Substitutions in a minibinder against an archaeal thiamine pyrophosphate enzyme domain

The target was the thiamine pyrophosphate enzyme N-terminal TPP-binding domain-containing protein from Thorarchaeota archaeon.

Target sequence: MNTTKFGVPGSLLKDHIGDADIPCTDEGEAMAMACGAWLAGKEPSVYMQNSGLGNCVDIITSLYKPYKIPLPKLLLSLRRKPEHHRFMGSITVKLLRLLEYPQGKVTIIEEK

Starting binder sequence: MTEAEKEADKLEKRATKKLLKNYDDDDDDDLTEEEKEERLETARYWARTAARQYILRLYKKNQ

Here is the predicted structure of the unmutated complex.
Amino acid sequence: MNTTKFGVPGSLLKDHIGDADIPCTDEGEAMAMACGAWLAGKEPSVYMQNSGLGNCVDIITSLYKPYKIPLPKLLLSLRRKPEHHRFMGSITVKLLRLLEYPQGKVTIIEEK
Amino acid sequence: MTEAEKEADKLEKRATKKLLKNYDDDDDDDLTEEEKEERLETARYWARTAARQYILRLYKKNQ
Repeated sequence: MNTTKFGVPGSLLKDHIGDADIPCTDEGEAMAMACGAWLAGKEPSVYMQNSGLGNCVDIITSLYKPYKIPLPKLLLSLRRKPEHHRFMGSITVKLLRLLEYPQGKVTIIEEK
Repeated sequence: MTEAEKEADKLEKRATKKLLKNYDDDDDDDLTEEEKEERLETARYWARTAARQYILRLYKKNQ
């Protein structure tokens, strides 16, 4: 198995997928490490809470898209509550569409 | 530690070439010398920050 999991440690993701294989300090670093894994011939996976997608915009638009690096499989825990998370929850899917993240590579776990 | 750095150096060099090749497939025939240098510097940056650091991190975890 050549799959490597990158993510920022968090209890909700831990309950679904366990600890990341290579824990990262933020979601941008997780995406950078995933690119490194791909360049080394592996198949990366990245796990994050939906708010972390904002930390990935720079690396997606500056590395992945210009250099045509395939985006990794992405597991998102989507949080809409409490009320102060409502806005990001409402735009998460729209942001994925704007970034042209392949829908077949994204798995969303809804938080209730 | 030296083994991890040797592997990281190998990947960094390969990644730089891969990134430049992927970019060149866009038919950018009219780049200035300044733009060509910026492209090379950017590819080196990502090879170091993505590819090299992945290998170093992987060796640290597996040790």

All structures and effects on binding were computed by a predictive model, and none was measured.

(1) A51Y replaced an alanine in the binder's second helix that lay at the edge of contact with target G36 and L39. The substitution was predicted to be severely damaging, and the starting design remained the running best. The variant could not be placed reliably on the target. The helices probably approach too closely here to admit an aromatic ring.

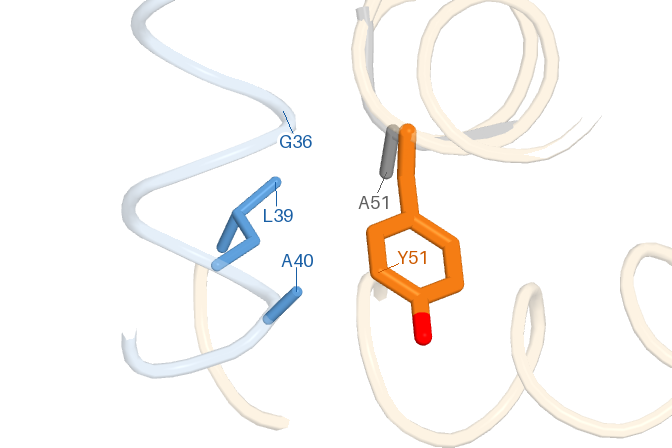
A51Y beside target G36, L39 and A40, with the old side chain in gray, the new one in orange and target residues in blue. Here and below, any dashes link polar atoms that lie close in one sampled model; a bond that most other predictions lack is treated as absent in the text.

(2) A43L enlarged another alanine of the second helix, one that only grazed target Y67. The prediction was of heavy damage, with no dependable bound arrangement. A light contact need not imply spare room, and leucine may have crowded either Y67 or the binder's own helices.

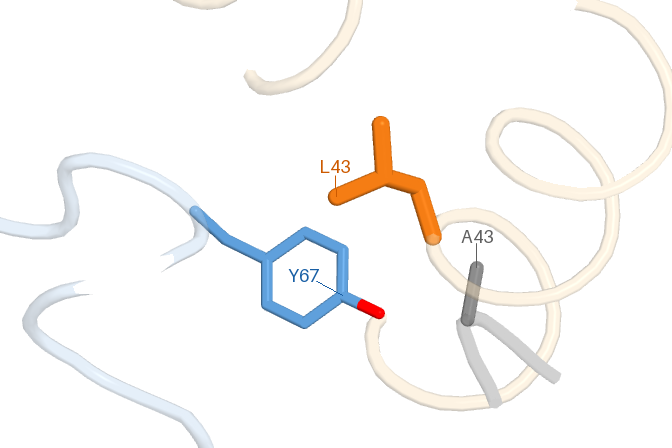
A43L and target Y67.

(3) W46Y changed a tryptophan in the second helix that rested against target I59 and L63. It was predicted to be damaging. Tyrosine kept the contact with L63 but lost I59, suggesting that its smaller, more polar ring covered this hydrophobic patch less well than the indole.

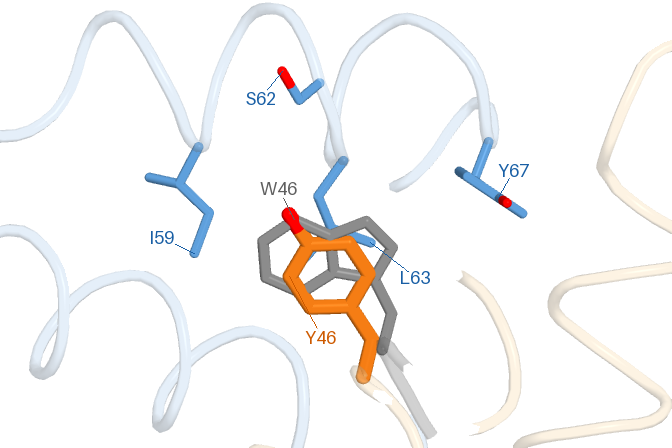
W46Y with target I59, S62, L63 and Y67.

(4) A43F put a ring in place of the alanine bordering target Y67. This variant was predicted to be strongly damaging, and its position on the target was uncertain. As with leucine, the likeliest explanation was a lack of space at binder position 43.

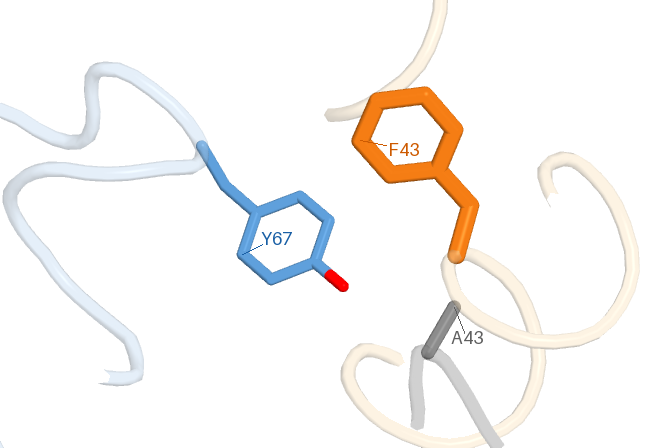
A43F next to target Y67.

(5) T42I/T49L exchanged two threonines of the second helix for hydrophobic residues. Binder T42 had lain against target Y67, while T49 had been marginally in touch with target A32 and M33. The pair was predicted to be advantageous and became the running best. I42 only brushed Y67, and L49 stayed as peripheral as its predecessor, so these contacts did not explain the gain. Both new residues suit a helix better than threonine, which may have helped, but this variant could not apportion the credit.

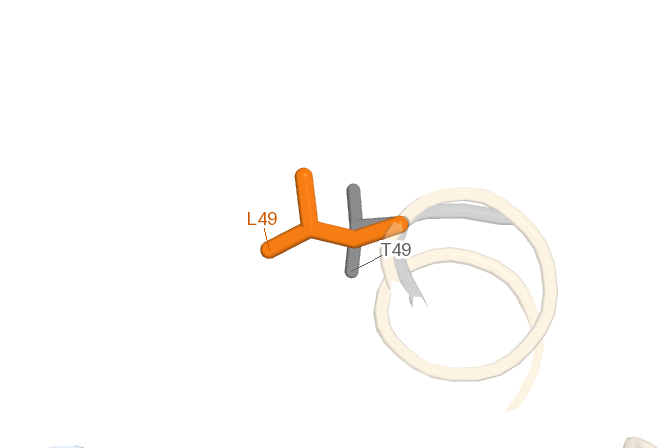
T49L, with no target residue near enough to be drawn.

(6) D25L removed a charge from the acidic loop between the binder's helices, where D25 had made glancing contact with target K68. A large damaging effect was predicted, and the model found no convincing way to dock the variant. Aspartate may have supported the loop's shape or its attraction to the lysine, although so faint a contact left the cause unclear.

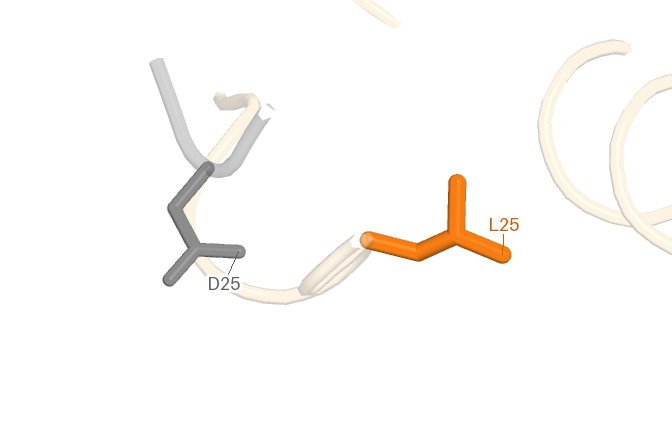
D25L, with the variant laid onto the earlier design's pose and no target residue within drawing range.

(7) Y23E altered the end of the first helix, where the tyrosine leaned on target P66 and Y67. The change was predicted to be damaging. Glutamate retained Y67 but not P66, and binder Y54 lost touch with target I22. Binder R57 reached target M33, and new hydrogen bonds joined the binder's N22 backbone to target K68 and binder K61 to the target's D19 backbone. These apparently did not make up for losing an aromatic face, a natural partner for a proline ring.

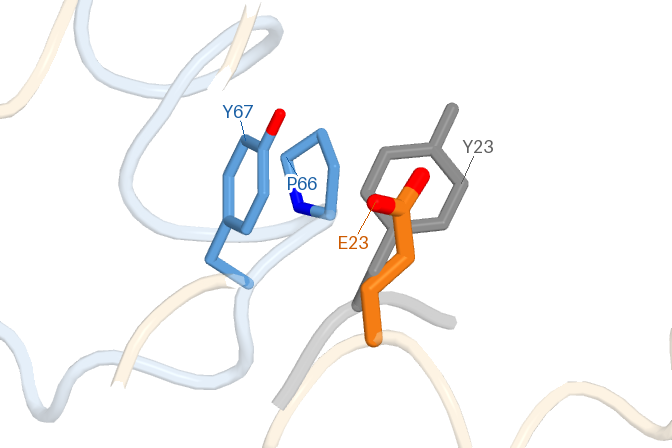
Y23E with target P66 and Y67.

(8) K18Q neutralized a lysine in the first helix that, in the running best, lay against target W38. Predicted to be advantageous, it was carried forward alongside T42I/T49L. Glutamine settled against target L39 instead, and binder R14 gained a hydrogen bond to the backbone of that leucine. An uncharged side chain of moderate length may fit this largely nonpolar edge better than lysine.

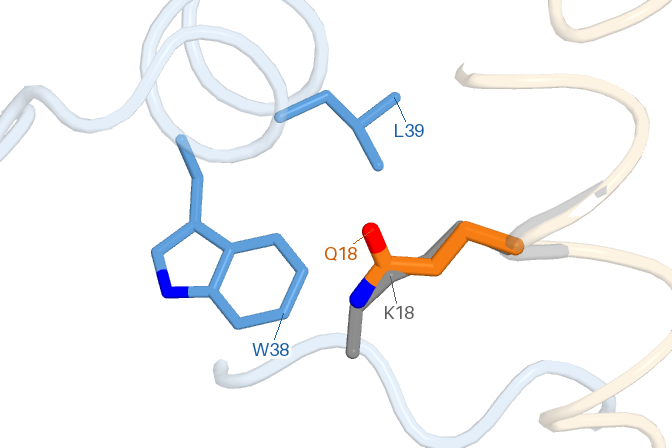
K18Q near target W38 and L39.

(9) L11E/Y54A changed a residue in each helix. Binder L11 had contacted target A40, and Y54 had nestled among target F6, I22, G36, A37 and A40. Together the substitutions were predicted to be severely damaging, and no trustworthy complex emerged. Removing the ring presumably emptied a hydrophobic pocket, while glutamate brought a charge to the nonpolar surface beside it. Either could have been responsible.

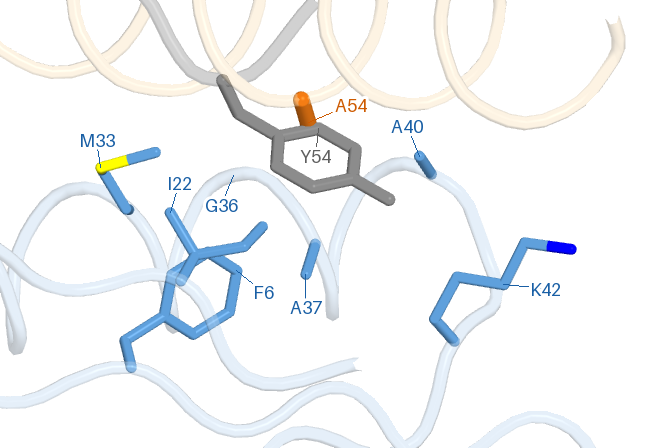
Y54A among target F6, I22, M33, G36, A37, A40 and K42.

(10) D24M replaced a loop aspartate that lay against target K68, formed a salt bridge with it and shared a backbone-to-backbone hydrogen bond with target P66. The substitution was predicted to be tolerated, with essentially no change, and the running best was retained. Methionine made no persistent contact with the target. The lost interactions therefore seemed to contribute little, as is common for exposed salt bridges on flexible loops.

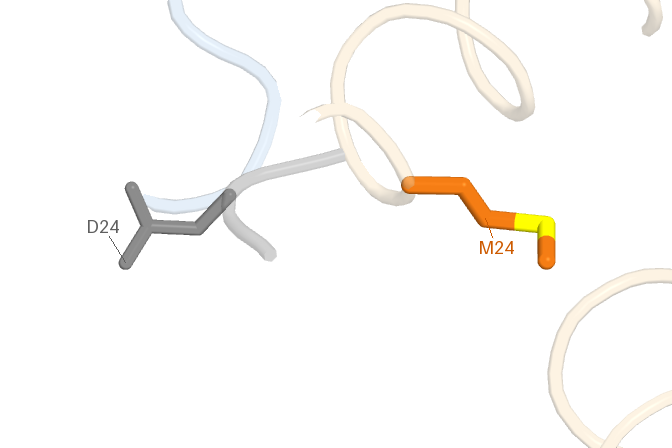
D24M, with the old binder laid onto the new pose and no target residue close enough to show.

(11) A51H introduced histidine at the alanine that skirted target G36 and L39. The model predicted a strongly damaging effect and gave no reliable binding geometry. Although smaller than tyrosine, histidine was probably still too bulky for the gap opposite the target's glycine.

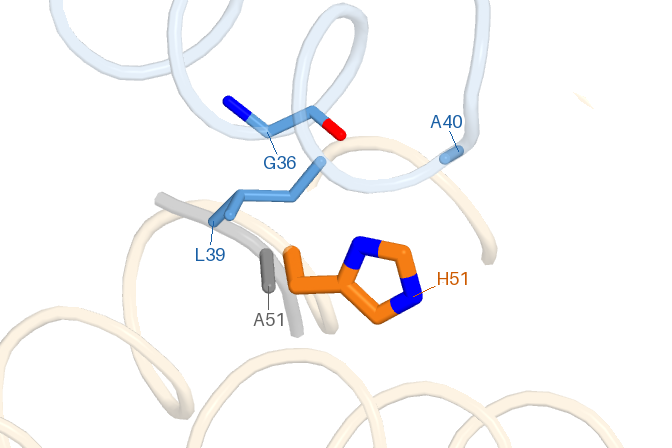
A51H facing target G36, L39 and A40.

(12) I42T restored the original threonine in place of an isoleucine that just reached target Y67, leaving binder L49 and Q18 in place. The reversal was predicted to be damaging, so I42 was kept. Threonine itself sat against Y67 again, but binder W46 lost its contact with that ring. This isolated a benefit of isoleucine, which may have acted indirectly by helping to position the tryptophan.

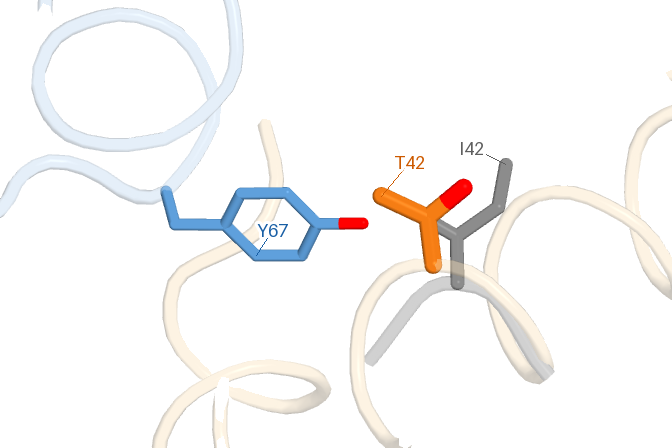
I42T beside target Y67.

(13) L11V/R39L shortened the first-helix leucine that contacted target A40 and replaced binder R39, which had no lasting contact with the target. Severe damage was predicted for the combination, whose bound position could not be established. Valine may have fallen short of A40, or losing the arginine may have unsettled the binder's own fold. The two effects were not separated.

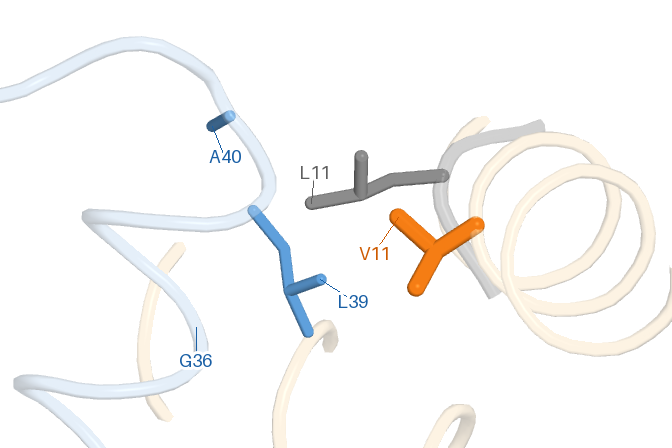
L11V with target G36, L39 and A40, the variant laid onto the earlier design's pose.

(14) R57F changed an arginine late in the second helix that lay along target I22, donated a hydrogen bond to the backbone of target P23 and formed a salt bridge with target E29. It was predicted to be highly damaging. Phenylalanine contacted target I22 and M33 but could make neither polar interaction. Elsewhere, binder L19 reached target L63 and binder L49 reached target A32, while binder R14 lost its hydrogen bond to target L39. Extra nonpolar contact was apparently a poor exchange for a charged group matched to both a carboxylate and a backbone carbonyl.

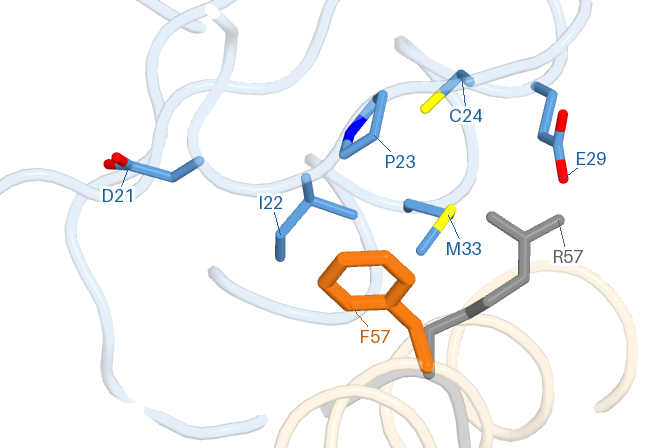
R57F with target D21, I22, P23, C24, E29 and M33.

(15) A50M lengthened an alanine in the middle of the second helix that sat against target C35. The predicted effect was strongly damaging. Methionine touched target A32, C35 and L63, binder L19 met target L39, and binder D26 formed a salt bridge with target K68. However, binder W46 parted from target I59, binder N22 no longer lay against target Y67, and the hydrogen bond from binder R14 to target L39 disappeared. The long side chain probably won its contacts by displacing its neighbors.

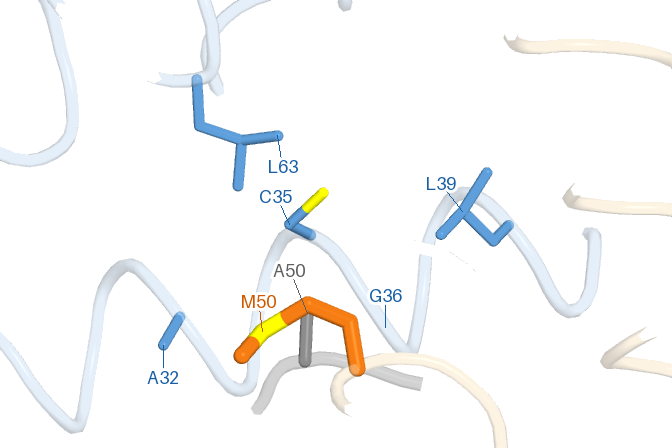
A50M with target A32, C35, G36, L39 and L63.

(16) Q18A trimmed the binder glutamine that rested on target L39. This was predicted to be damaging, and Q18 was retained. Alanine scarcely reached the leucine, and binder R14 lost its hydrogen bond to the L39 backbone. The earlier gain from glutamine thus seemed to involve its own side chain, beyond the mere removal of lysine's charge.

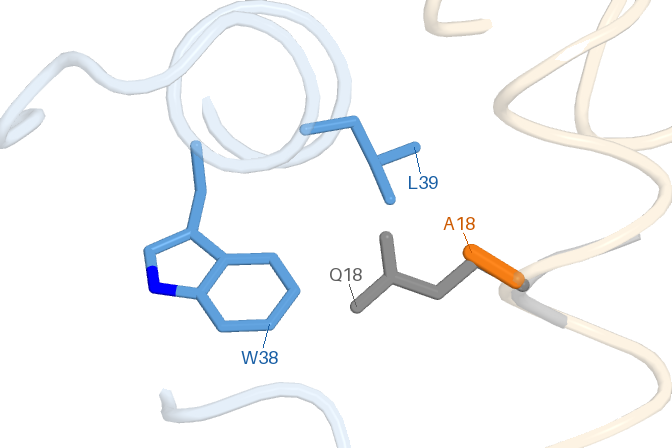
Q18A near target W38 and L39.

(17) A43V/W46S altered two positions a turn apart in the second helix. A43 had been on the fringe of target Y67, whereas W46 in the running best spanned target I59, S62, L63 and Y67. The double substitution was predicted to be severely damaging and yielded no credible docked structure. Serine would leave the hydrophobic patch uncovered, and valine would add bulk at an apparently tight site. Both explanations agreed with the earlier single substitutions, but their shares were unknown.

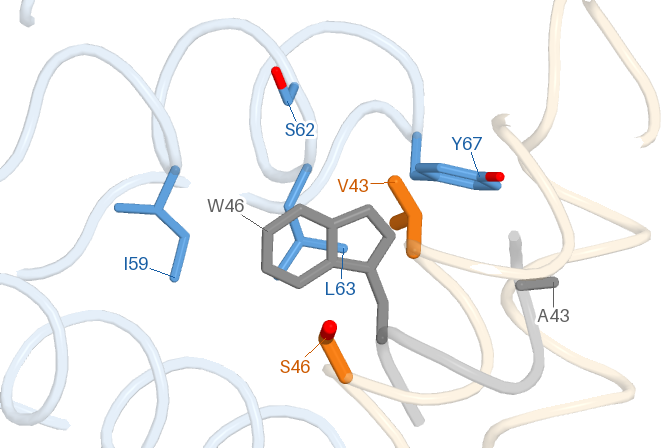
W46S and A43V with target I59, S62, L63 and Y67.

(18) A51L placed an aliphatic side chain at the alanine lying just within reach of target G36 and L39. Heavy damage was predicted, and the binder's placement was unresolved. Since leucine fared like tyrosine and histidine, size appeared to be the obstacle, more than polarity or aromatic character.

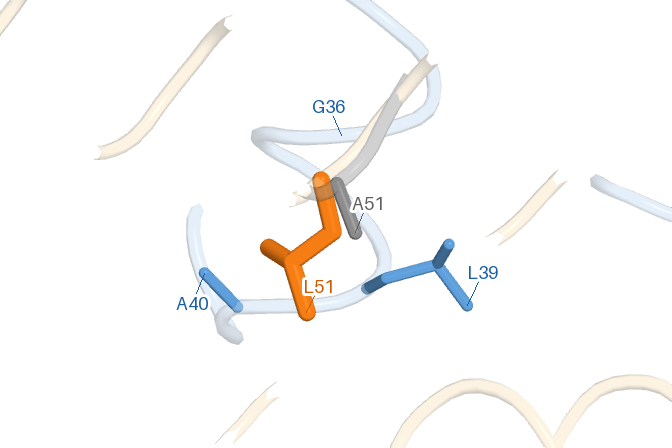
A51L opposite target G36, L39 and A40.

(19) A50T added a short, branched side chain at the alanine contacting target C35. It was predicted to be advantageous, and the variant became the running best. Threonine contacted both target A32 and C35, probably filling a small space without the displacement seen with methionine. Binder R14 lost its hydrogen bond to target L39, so that bond was evidently not required for a favorable prediction.

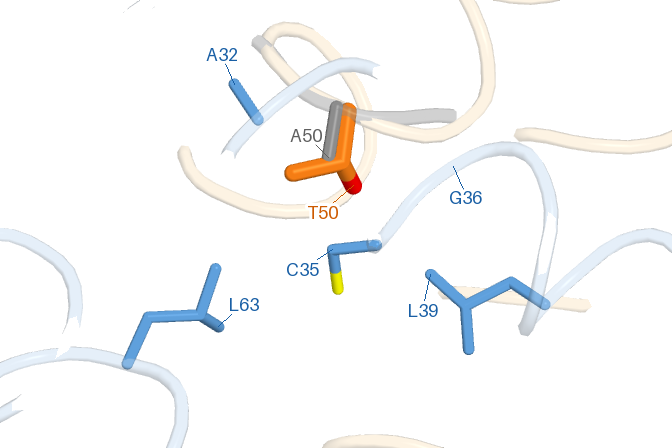
A50T with target A32, C35, G36, L39 and L63.

The best design overall was variant 19, carrying K18Q/T42I/T49L/A50T. It was predicted to be greatly advantageous relative to the starting design, and its interface was modelled with confidence.

Final binder sequence: MTEAEKEADKLEKRATKQLLKNYDDDDDDDLTEEEKEERLEIARYWARLTARQYILRLYKKNQ

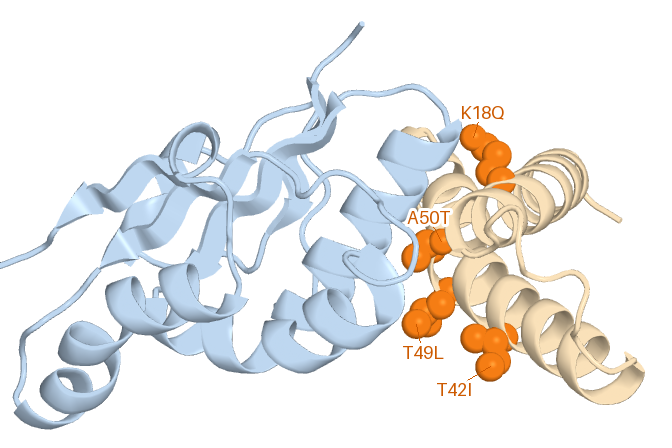
The whole final complex, with the target in pale blue, the binder in pale orange and side chains that differ from the start as orange spheres.

The predictions favored a binder that covered the target's nonpolar surface with aromatic side chains: W46 over target I59, S62, L63 and Y67, and Y23 against target P66 and Y67. Binder Y54 filled the pocket formed by target F6, I22, G36, A37 and A40, with binder L11 beside A40, although these two were changed only in double substitutions. At the polar end, arginine was favored at binder position 57, where it engaged target E29 and the P23 backbone.

Between these anchors, the predictions favored a close match in size. Alanine was preferred at binder positions 43 and 51, and threonine at position 50, against target A32 and C35. Glutamine at binder position 18 suited target L39, and isoleucine at position 42 outperformed threonine, while the separate value of L49 remained untested. In the binder's loop, D24 was replaceable by methionine, but D25 was not replaceable by leucine. The changes to avoid, on these predictions, were bulk at binder positions 43 and 51, a long side chain at 50, smaller or more polar replacements for the aromatic anchors, and trading the polar bonds of R57 for hydrophobic contact.